Target: DUF1413 domain-containing protein, from Burkholderia cepacia complex: MLKIEANLPDDLAAALLTAAANEEMSIEEFAIHVFREHLKVSSPAPADIFMSALVMAIEVAGYQPHGKEFVLADLIEPTTWSLLEPGQRKQIGKKFRQKVEKDGVAKFVRRRSDNHAVYARA
Starting nanobody, each chain numbered sequentially from its first residue: QVQLVESGGGLVQAGGSLRLSCAASGSISRIYHKGWYRQAPGKERELVAAILTGGFTLYADSVKGRFTISRDNAKNTVYLQMNSLKPEDTAVYYCNFYQLVRTGDGVRWEEYWGKGTPVTVSS

Every verdict below, like every structure and contact, is computed rather than measured: it rests on how good a model predicts the interface to be.

Trial 1: Y32A + Y98L + D105E

Problem: Y32 sits in CDR1 of the binder, Y98 and D105 in CDR3. Tag the Y32A + Y98L + D105E variant, by predicted binding against the parent sequence, with one of: better, worse, tie.

Solution: Worse, and by a large margin in the prediction; the parent sequence stays. In the parent, Y32 packs on the target's helix residues M56, E59 and V60 and hydrogen-bonds to E59. Y98 covers E77 and P78, while D105 holds K68 through a salt bridge and a backbone hydrogen bond. The variant has no trustworthy modelled pose, so its new contacts can't be read. Losing two aromatic rings at once is a plausible cause, but the trial can't separate the three mutations.

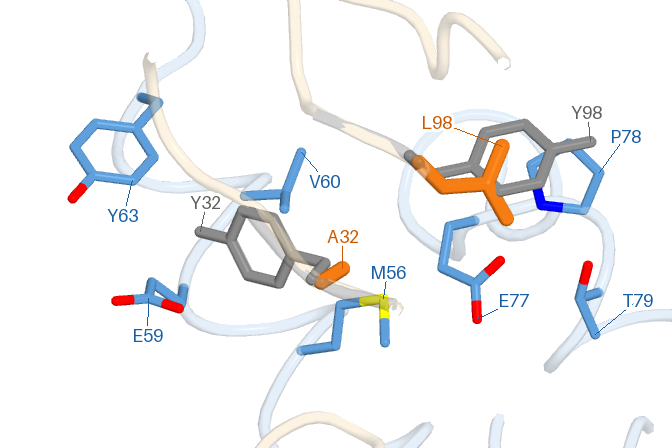
Old side chains in gray and new ones in orange show Y32A and Y98L, laid onto the earlier design's pose, beside the target's M56, E59, V60, Y63, E77, P78 and T79 in blue. Each close-up shows one of several predicted models, with close polar atoms joined by dashes; the description keeps to bonds found in a majority of the models.

Trial 2: H33F + F56Y

Problem: H33 is in CDR1 and F56 in CDR2. Would the binder be predicted to bind better or worse than the parent sequence after H33F + F56Y?

Solution: Better, by a large predicted margin, so this variant becomes the parent sequence. F33 packs on the target's E77 and T79, just as H33 does. Y56 keeps F56's contacts with D48 and S52 and adds M51, perhaps because tyrosine is slightly larger. Elsewhere the binder gives something up: R30 no longer packs on E59, and D105 loses its salt bridge with K68. Which mutation matters more is not settled, since they come together.

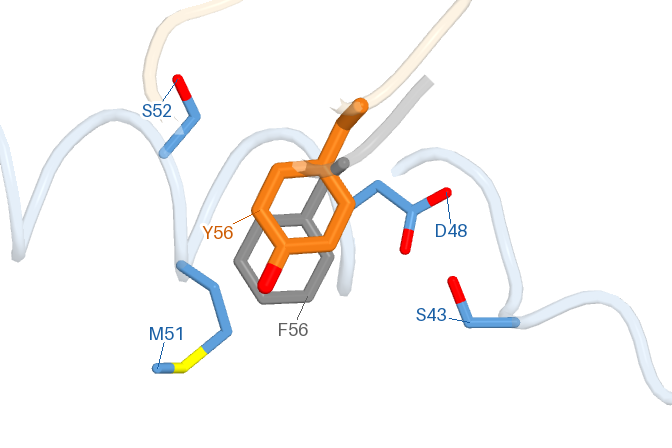
F56Y is shown with the target's S43, D48, M51 and S52.

Trial 3: L58I + L100R

Problem: L58 lies in CDR2 and L100 in CDR3. With respect to the target, is the L58I + L100R variant predicted to be an improvement on the parent sequence?

Solution: No, a step backward in the prediction, and the parent sequence is kept. R100 still packs on V60 and Y63, as L100 does, and V107 gains V60. The visible losses are in CDR2: I58 makes only slight contact with I49 and L83, where L58 packs on I49. Nearby, L52 lets go of I49 and S52, and T53 loses its backbone hydrogen bond to S52. Arginine's charge may also suit the nonpolar V60 poorly, though the contacts don't prove it.

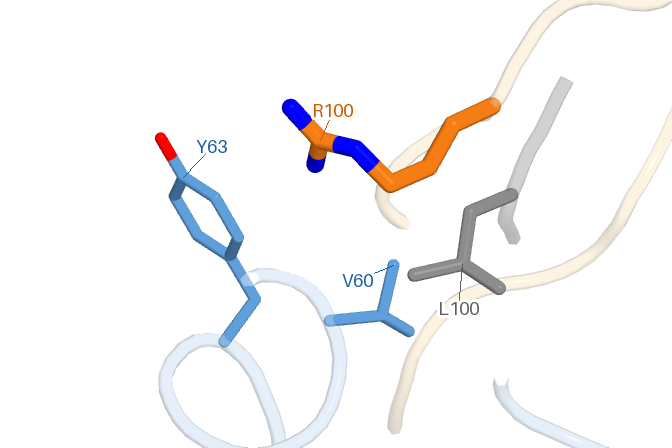
L100R is shown beside the target's V60 and Y63.

Trial 4: R30S + Y32R + Y56F

Problem: Two CDR1 residues and one in CDR2 change together. Evaluate R30S + Y32R + Y56F against the parent sequence: better binder, worse binder, or equivalent, as predicted?

Solution: Worse binder, by the model's estimate; the parent sequence holds. R30 forms salt bridges with the target's E24 and E59, and S30 settles on nothing. R32 makes its own salt bridge with E59 but drops Y32's packing on M56, E59 and V60. F56 keeps D48 and S52 and loses M51. D105 regains its salt bridge with K68, while W109 loses V60. A likely reason for part of the drop is that serine has no charge with which to replace R30's salt bridges.

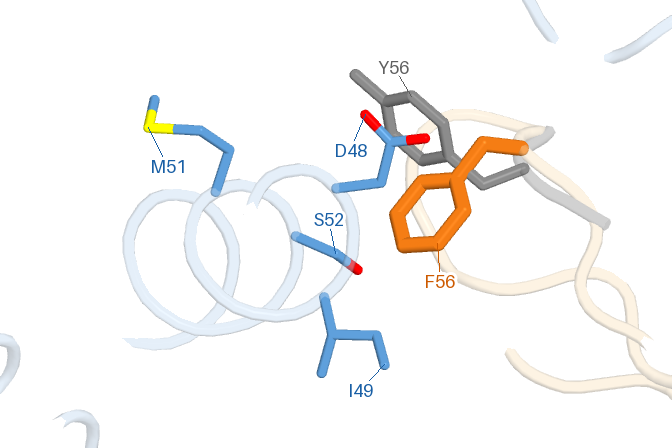
Y56F is shown near the target's D48, I49, M51 and S52.

Trial 5: R30Q + L100I + R102Y

Problem: R30 is in CDR1; L100 and R102 are in CDR3. Up, down, or flat: predicted binding after R30Q + L100I + R102Y, relative to the parent sequence?

Solution: Down, in the prediction, and the parent sequence carries on. Q30 merely grazes E59, where R30 has salt bridges with both E24 and E59. I100 still packs on V60 but loses Y63. Y102 packs on Y63, as R102 does, so that exchange shows no loss of contact. Glutamine is polar but uncharged, which probably explains the missing salt bridges, though not necessarily the whole result.

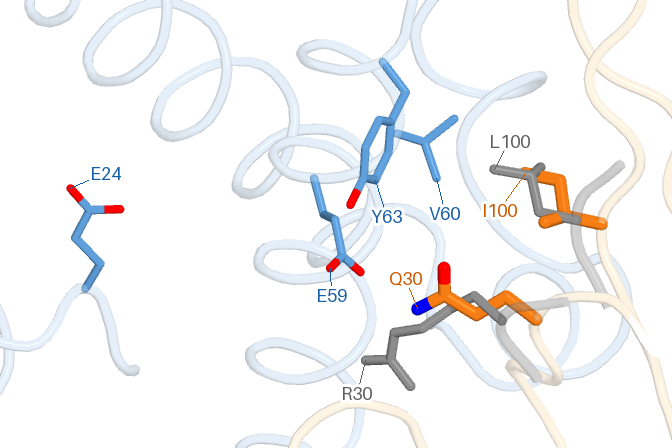
R30Q and L100I are shown with the target's E24, E59, V60 and Y63.

Trial 6: L52V + Y98L

Problem: L52 belongs to CDR2 and Y98 to CDR3. Tag the L52V + Y98L variant with its predicted standing against the parent sequence: better, worse, or tie.

Solution: Worse, with a large predicted drop; the parent sequence is unchanged. V52 packs on I49 and S52, exactly as L52 does. L98 keeps P78 but loses E77, and W109 no longer packs on L75. N73, in the framework, gains N22. The visible losses therefore lie around CDR3, where leucine lacks tyrosine's aromatic ring and hydroxyl. That is suggestive, but L52V comes along in the same variant.

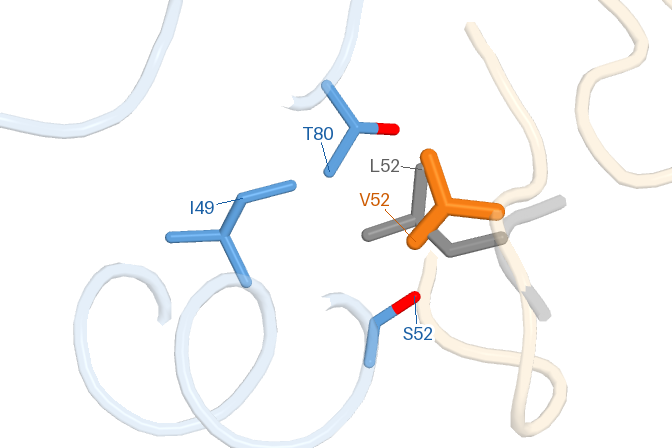
L52V is shown beside the target's I49, S52 and T80.

Trial 7: K34R + V101I + D105E

Problem: K34 is in CDR1, V101 and D105 in CDR3. Would the binder be expected to bind better or worse than the parent sequence after K34R + V101I + D105E?

Solution: Better, by a plain predicted margin, and this variant is the new parent sequence. All three mutations are conservative, and their own contacts hold steady: R34 keeps the salt bridge with E24, E105 keeps the backbone hydrogen bond to K68, and residue 101 has no lasting contact either way. The changes are elsewhere. Y32 adds E77, L52 trades I49 for T80, V107 adds V60, and T53 loses its backbone hydrogen bond to S52 and its packing on M56. The contacts don't say which mutation brings the gain.

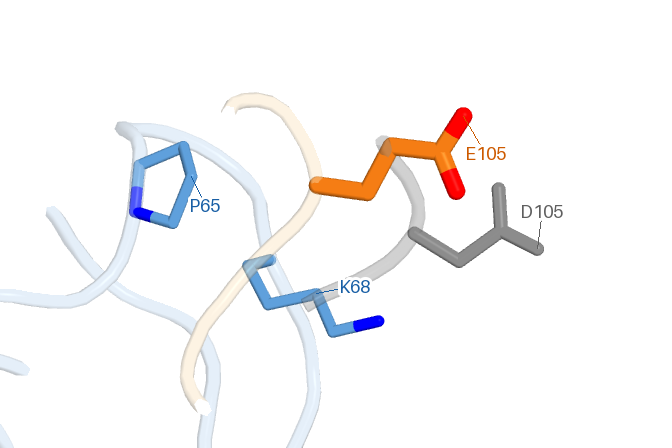
D105E is shown near the target's P65 and K68.

Trial 8: Y32E + V107I

Problem: One CDR1 residue and one CDR3 residue change. With respect to the target, is the Y32E + V107I variant predicted to improve on the parent sequence?

Solution: No, it is predicted to be far worse, and the parent sequence remains. Y32 packs on M56, E59, V60 and E77 and hydrogen-bonds to E59; E32 only brushes M56. I107 holds V60 and Q64 just as V107 does. L52 and T53 recover contacts with I49, S52 and M56, though L52 loses T80. A negative side chain placed near the target's E59 and E77 probably meets repulsion, which would fit the loss at position 32.

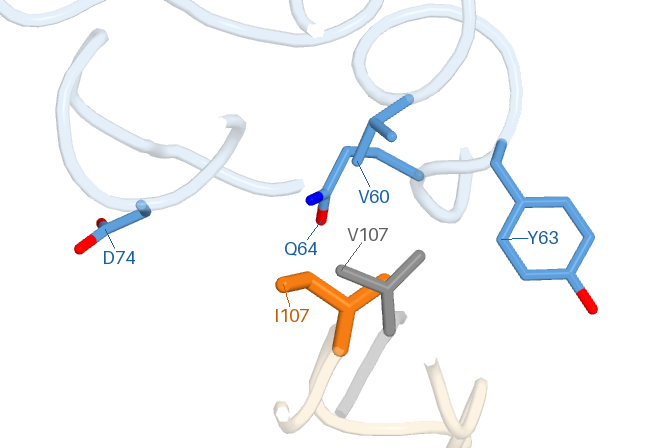
V107I is shown with the target's V60, Y63, Q64 and D74.

Trial 9: L58I + W109N

Problem: L58 sits in CDR2 and W109 in CDR3. Evaluate L58I + W109N against the parent sequence: better binder, worse binder, or equivalent in the prediction?

Solution: Worse binder, with a large computed loss; the parent sequence stays in place. W109 packs on M56, V60, L75, I76, E77 and P78, and its side chain hydrogen-bonds to the backbone of D74. L58 has only light contact with I49 and L83. The variant yields no dependable pose to compare. The likeliest reason is that small, polar asparagine can't cover the largely nonpolar patch under the tryptophan.

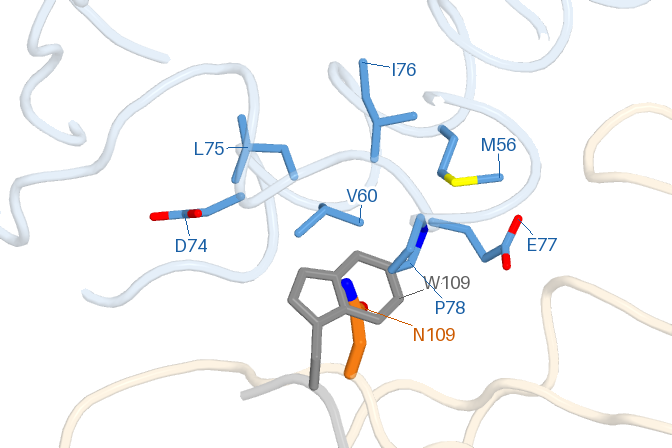
W109N is shown beside the target's M56, V60, D74, L75, I76, E77 and P78.

Trial 10: F33H + Y56H

Problem: Histidine goes in at CDR1 position 33 and CDR2 position 56. Up, down, or flat: predicted binding after F33H + Y56H, relative to the parent sequence?

Solution: Down, and steeply, according to the model; the parent sequence is retained. H33 still packs on E77 and T79, so the contacts show no loss there. H56 keeps D48 but gives up A47 and I49, perhaps because its ring is smaller than tyrosine's. L52 also loses T80, and V107 loses V60.

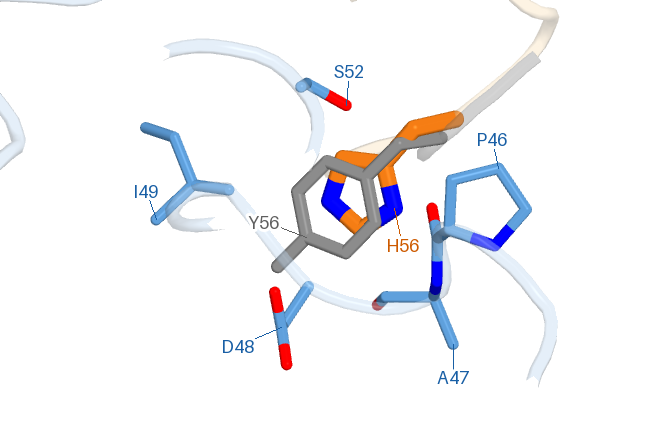
Y56H is shown near the target's P46, A47, D48, I49 and S52.

Trial 11: I31K + Y56F + L58F

Problem: I31 is in CDR1, Y56 and L58 in CDR2. Tag the I31K + Y56F + L58F variant by predicted binding against the parent sequence: better, worse, or tie.

Solution: Worse, by a wide predicted margin, so the parent sequence stands. Several contacts are actually gained: K31 forms a salt bridge with E59 and a hydrogen bond to Y63, F58 packs on L83, and F56 trades A47 and I49 for M51 and S52. But Y32 loses its hydrogen bond to E59 and its packing on V60 and E77. The new lysine may compete with Y32 for E59, a reading this mixed variant can't confirm.

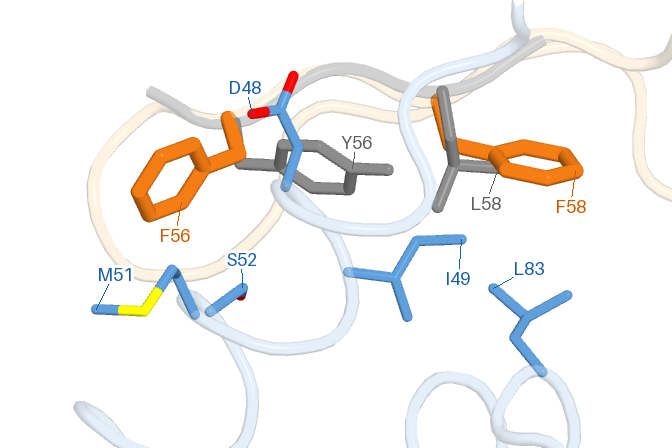
Y56F and L58F, with the old binder laid onto the new pose, are shown beside the target's D48, I49, M51, S52 and L83.

Trial 12: F33T + R34Y

Problem: Two neighbors in CDR1 change together. Would F33T + R34Y be predicted to make the binder bind better or worse than the parent sequence?

Solution: Worse, apparently, and by a lot; the parent sequence persists. T33 has only faint contact with M56 and E77, where F33 packs on E77 and T79. Y34 has no lasting contact, so R34's salt bridge with E24 goes, as expected for an uncharged side chain. R30 gains Y63 and I31 gains E59, but Y32 loses M56 and both its contacts with E59.

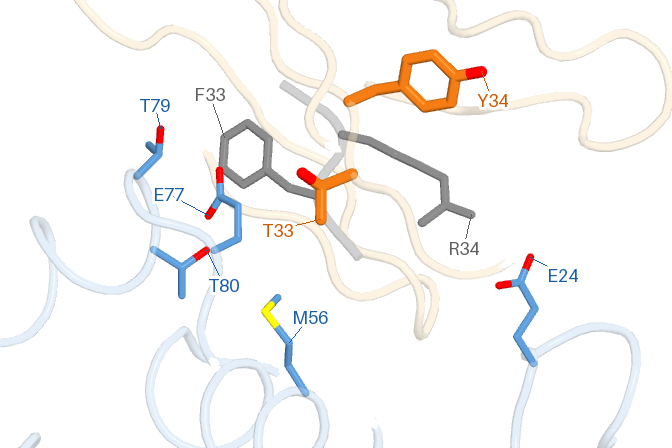
F33T and R34Y are shown with the target's E24, M56, E77, T79 and T80.

Trial 13: Y32N + Y98L + R102G

Problem: Y32 is in CDR1, Y98 and R102 in CDR3. With respect to the target, is the Y32N + Y98L + R102G variant predicted to be an improvement on the parent sequence?

Solution: No, a large step backward in the prediction, and the parent sequence is kept. At stake are Y32's contacts with M56, E59, V60 and E77, Y98's with E77 and P78, and R102's with Y63. The model offers no reliable pose for the variant. All three replacements are smaller, which may leave the surface poorly covered, but their shares can't be divided.

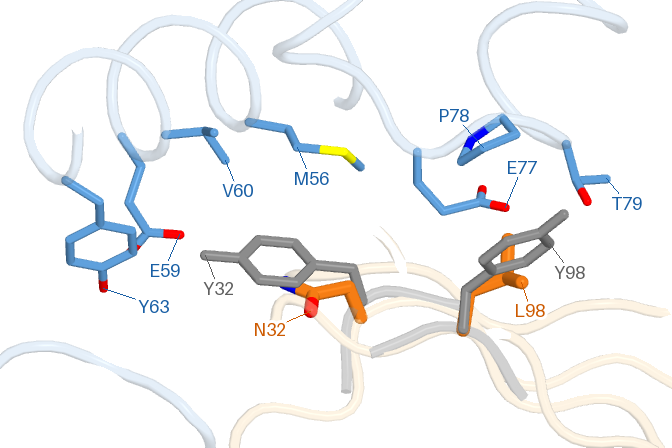
Y32N and Y98L, laid onto the earlier design's pose, are shown near the target's M56, E59, V60, Y63, E77, P78 and T79.

Trial 14: R30K + F33S

Problem: Both residues are in CDR1. Evaluate R30K + F33S against the parent sequence: is it predicted to be a better binder, a worse binder, or equivalent?

Solution: Worse binder, with a large predicted loss; the parent sequence goes on. K30 keeps the salt bridge with E59 but loses the hydrogen bond to the backbone of E24. S33 gains a hydrogen bond to E77 and still packs there, yet loses T79. Y32 drops E59 and V60 from its packing, and V107 drops V60. Serine is small and has no aromatic ring, so it probably can't fill phenylalanine's place.

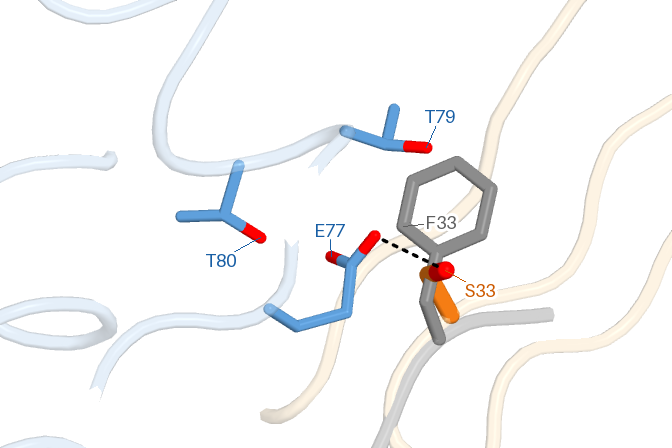
F33S is shown beside the target's E77, T79 and T80.

Trial 15: L58F + G104M

Problem: L58 is in CDR2 and G104 in CDR3. Up, down, or flat: predicted binding after L58F + G104M, relative to the parent sequence?

Solution: Flat, as far as the model can tell, and the parent sequence is not replaced. F58 packs firmly on L83, where L58 only skims I49 and L83; a larger nonpolar ring suits that leucine. M104 touches P65 as lightly as G104 does. Y32 loses its packing on E77, which may offset the gain.

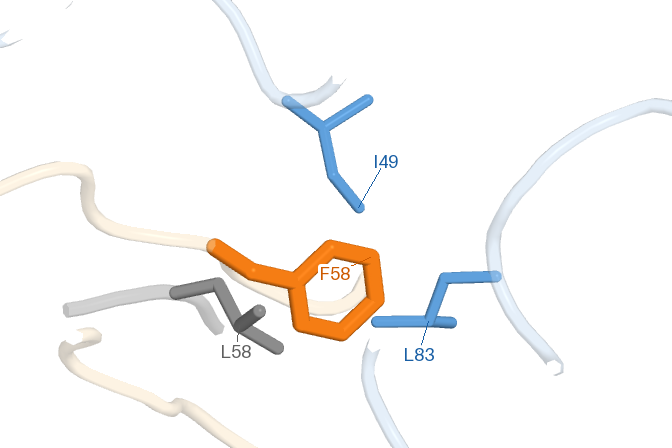
L58F is shown with the target's I49 and L83.

Trial 16: Y32I + L52D

Problem: Y32 is in CDR1 and L52 in CDR2. Tag the Y32I + L52D variant by predicted binding against the parent sequence: better, worse, or tie.

Solution: Worse, by a large predicted margin; the parent sequence is final. Y32 has its packing on M56, E59, V60 and E77 and its hydrogen bond to E59, and L52 packs on T80. No credible pose emerges for the variant. Isoleucine is nonpolar but can't make tyrosine's side-chain hydrogen bond, one possible reason among others, since L52D changes too.

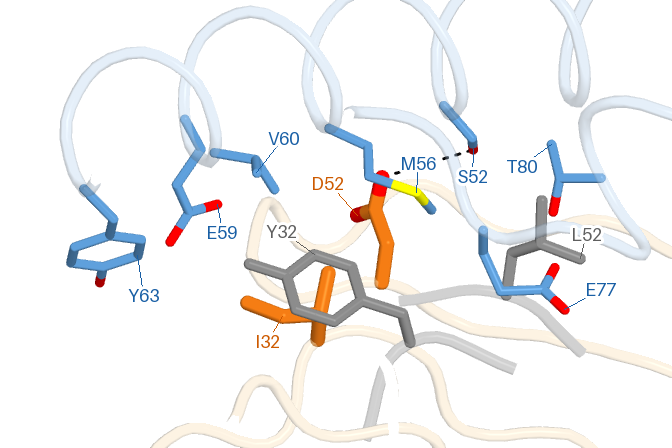
Y32I and L52D are shown near the target's S52, M56, E59, V60, Y63, E77 and T80.

The best design overall carries H33F + K34R + F56Y + V101I + D105E and is predicted to bind far better than the start: QVQLVESGGGLVQAGGSLRLSCAASGSISRIYFRGWYRQAPGKERELVAAILTGGYTLYADSVKGRFTISRDNAKNTVYLQMNSLKPEDTAVYYCNFYQLIRTGEGVRWEEYWGKGTPVTVSS

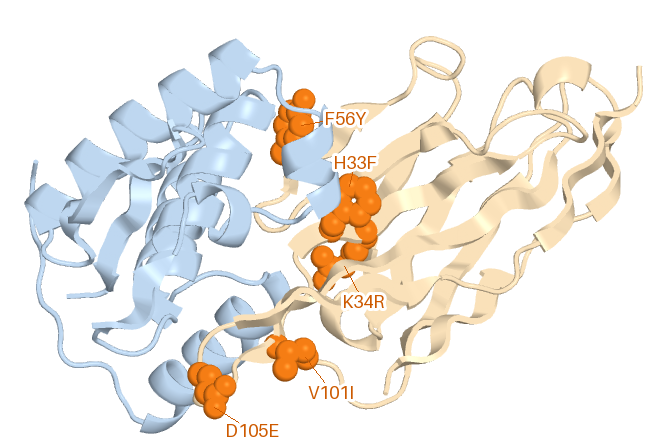
The whole final complex shows the target in pale blue and the binder in pale orange, with the side chains that differ from the start as orange spheres.

What this target wants from a binder

The predictions favor aromatic side chains at the center of the interface. Y32 lies against M56, E59, V60 and E77, and every variant that replaces it (A, R, E, N or I) scores worse, always alongside other mutations. Y98, on E77 and P78, and W109, on the patch from M56 to P78, also look worth keeping. At position 33, phenylalanine is favored over H, T and S; at position 56, tyrosine is favored over F and H.

The target's acidic E24 and E59 call for positive charge. R30 and R34 supply it, and S, Q or K at position 30 and Y at position 34 appear only in losing variants. An acid at position 32, near E59 and E77, is best avoided.

L100 and L52 look best left as leucine, although their replacements never appear alone. Position 58 is more forgiving: phenylalanine there is part of a tie as well as a loss. At position 105, glutamate keeps the backbone hydrogen bond to K68 and belongs to the best design. Because nearly every verdict covers several mutations at once, these are leanings to test, not rules.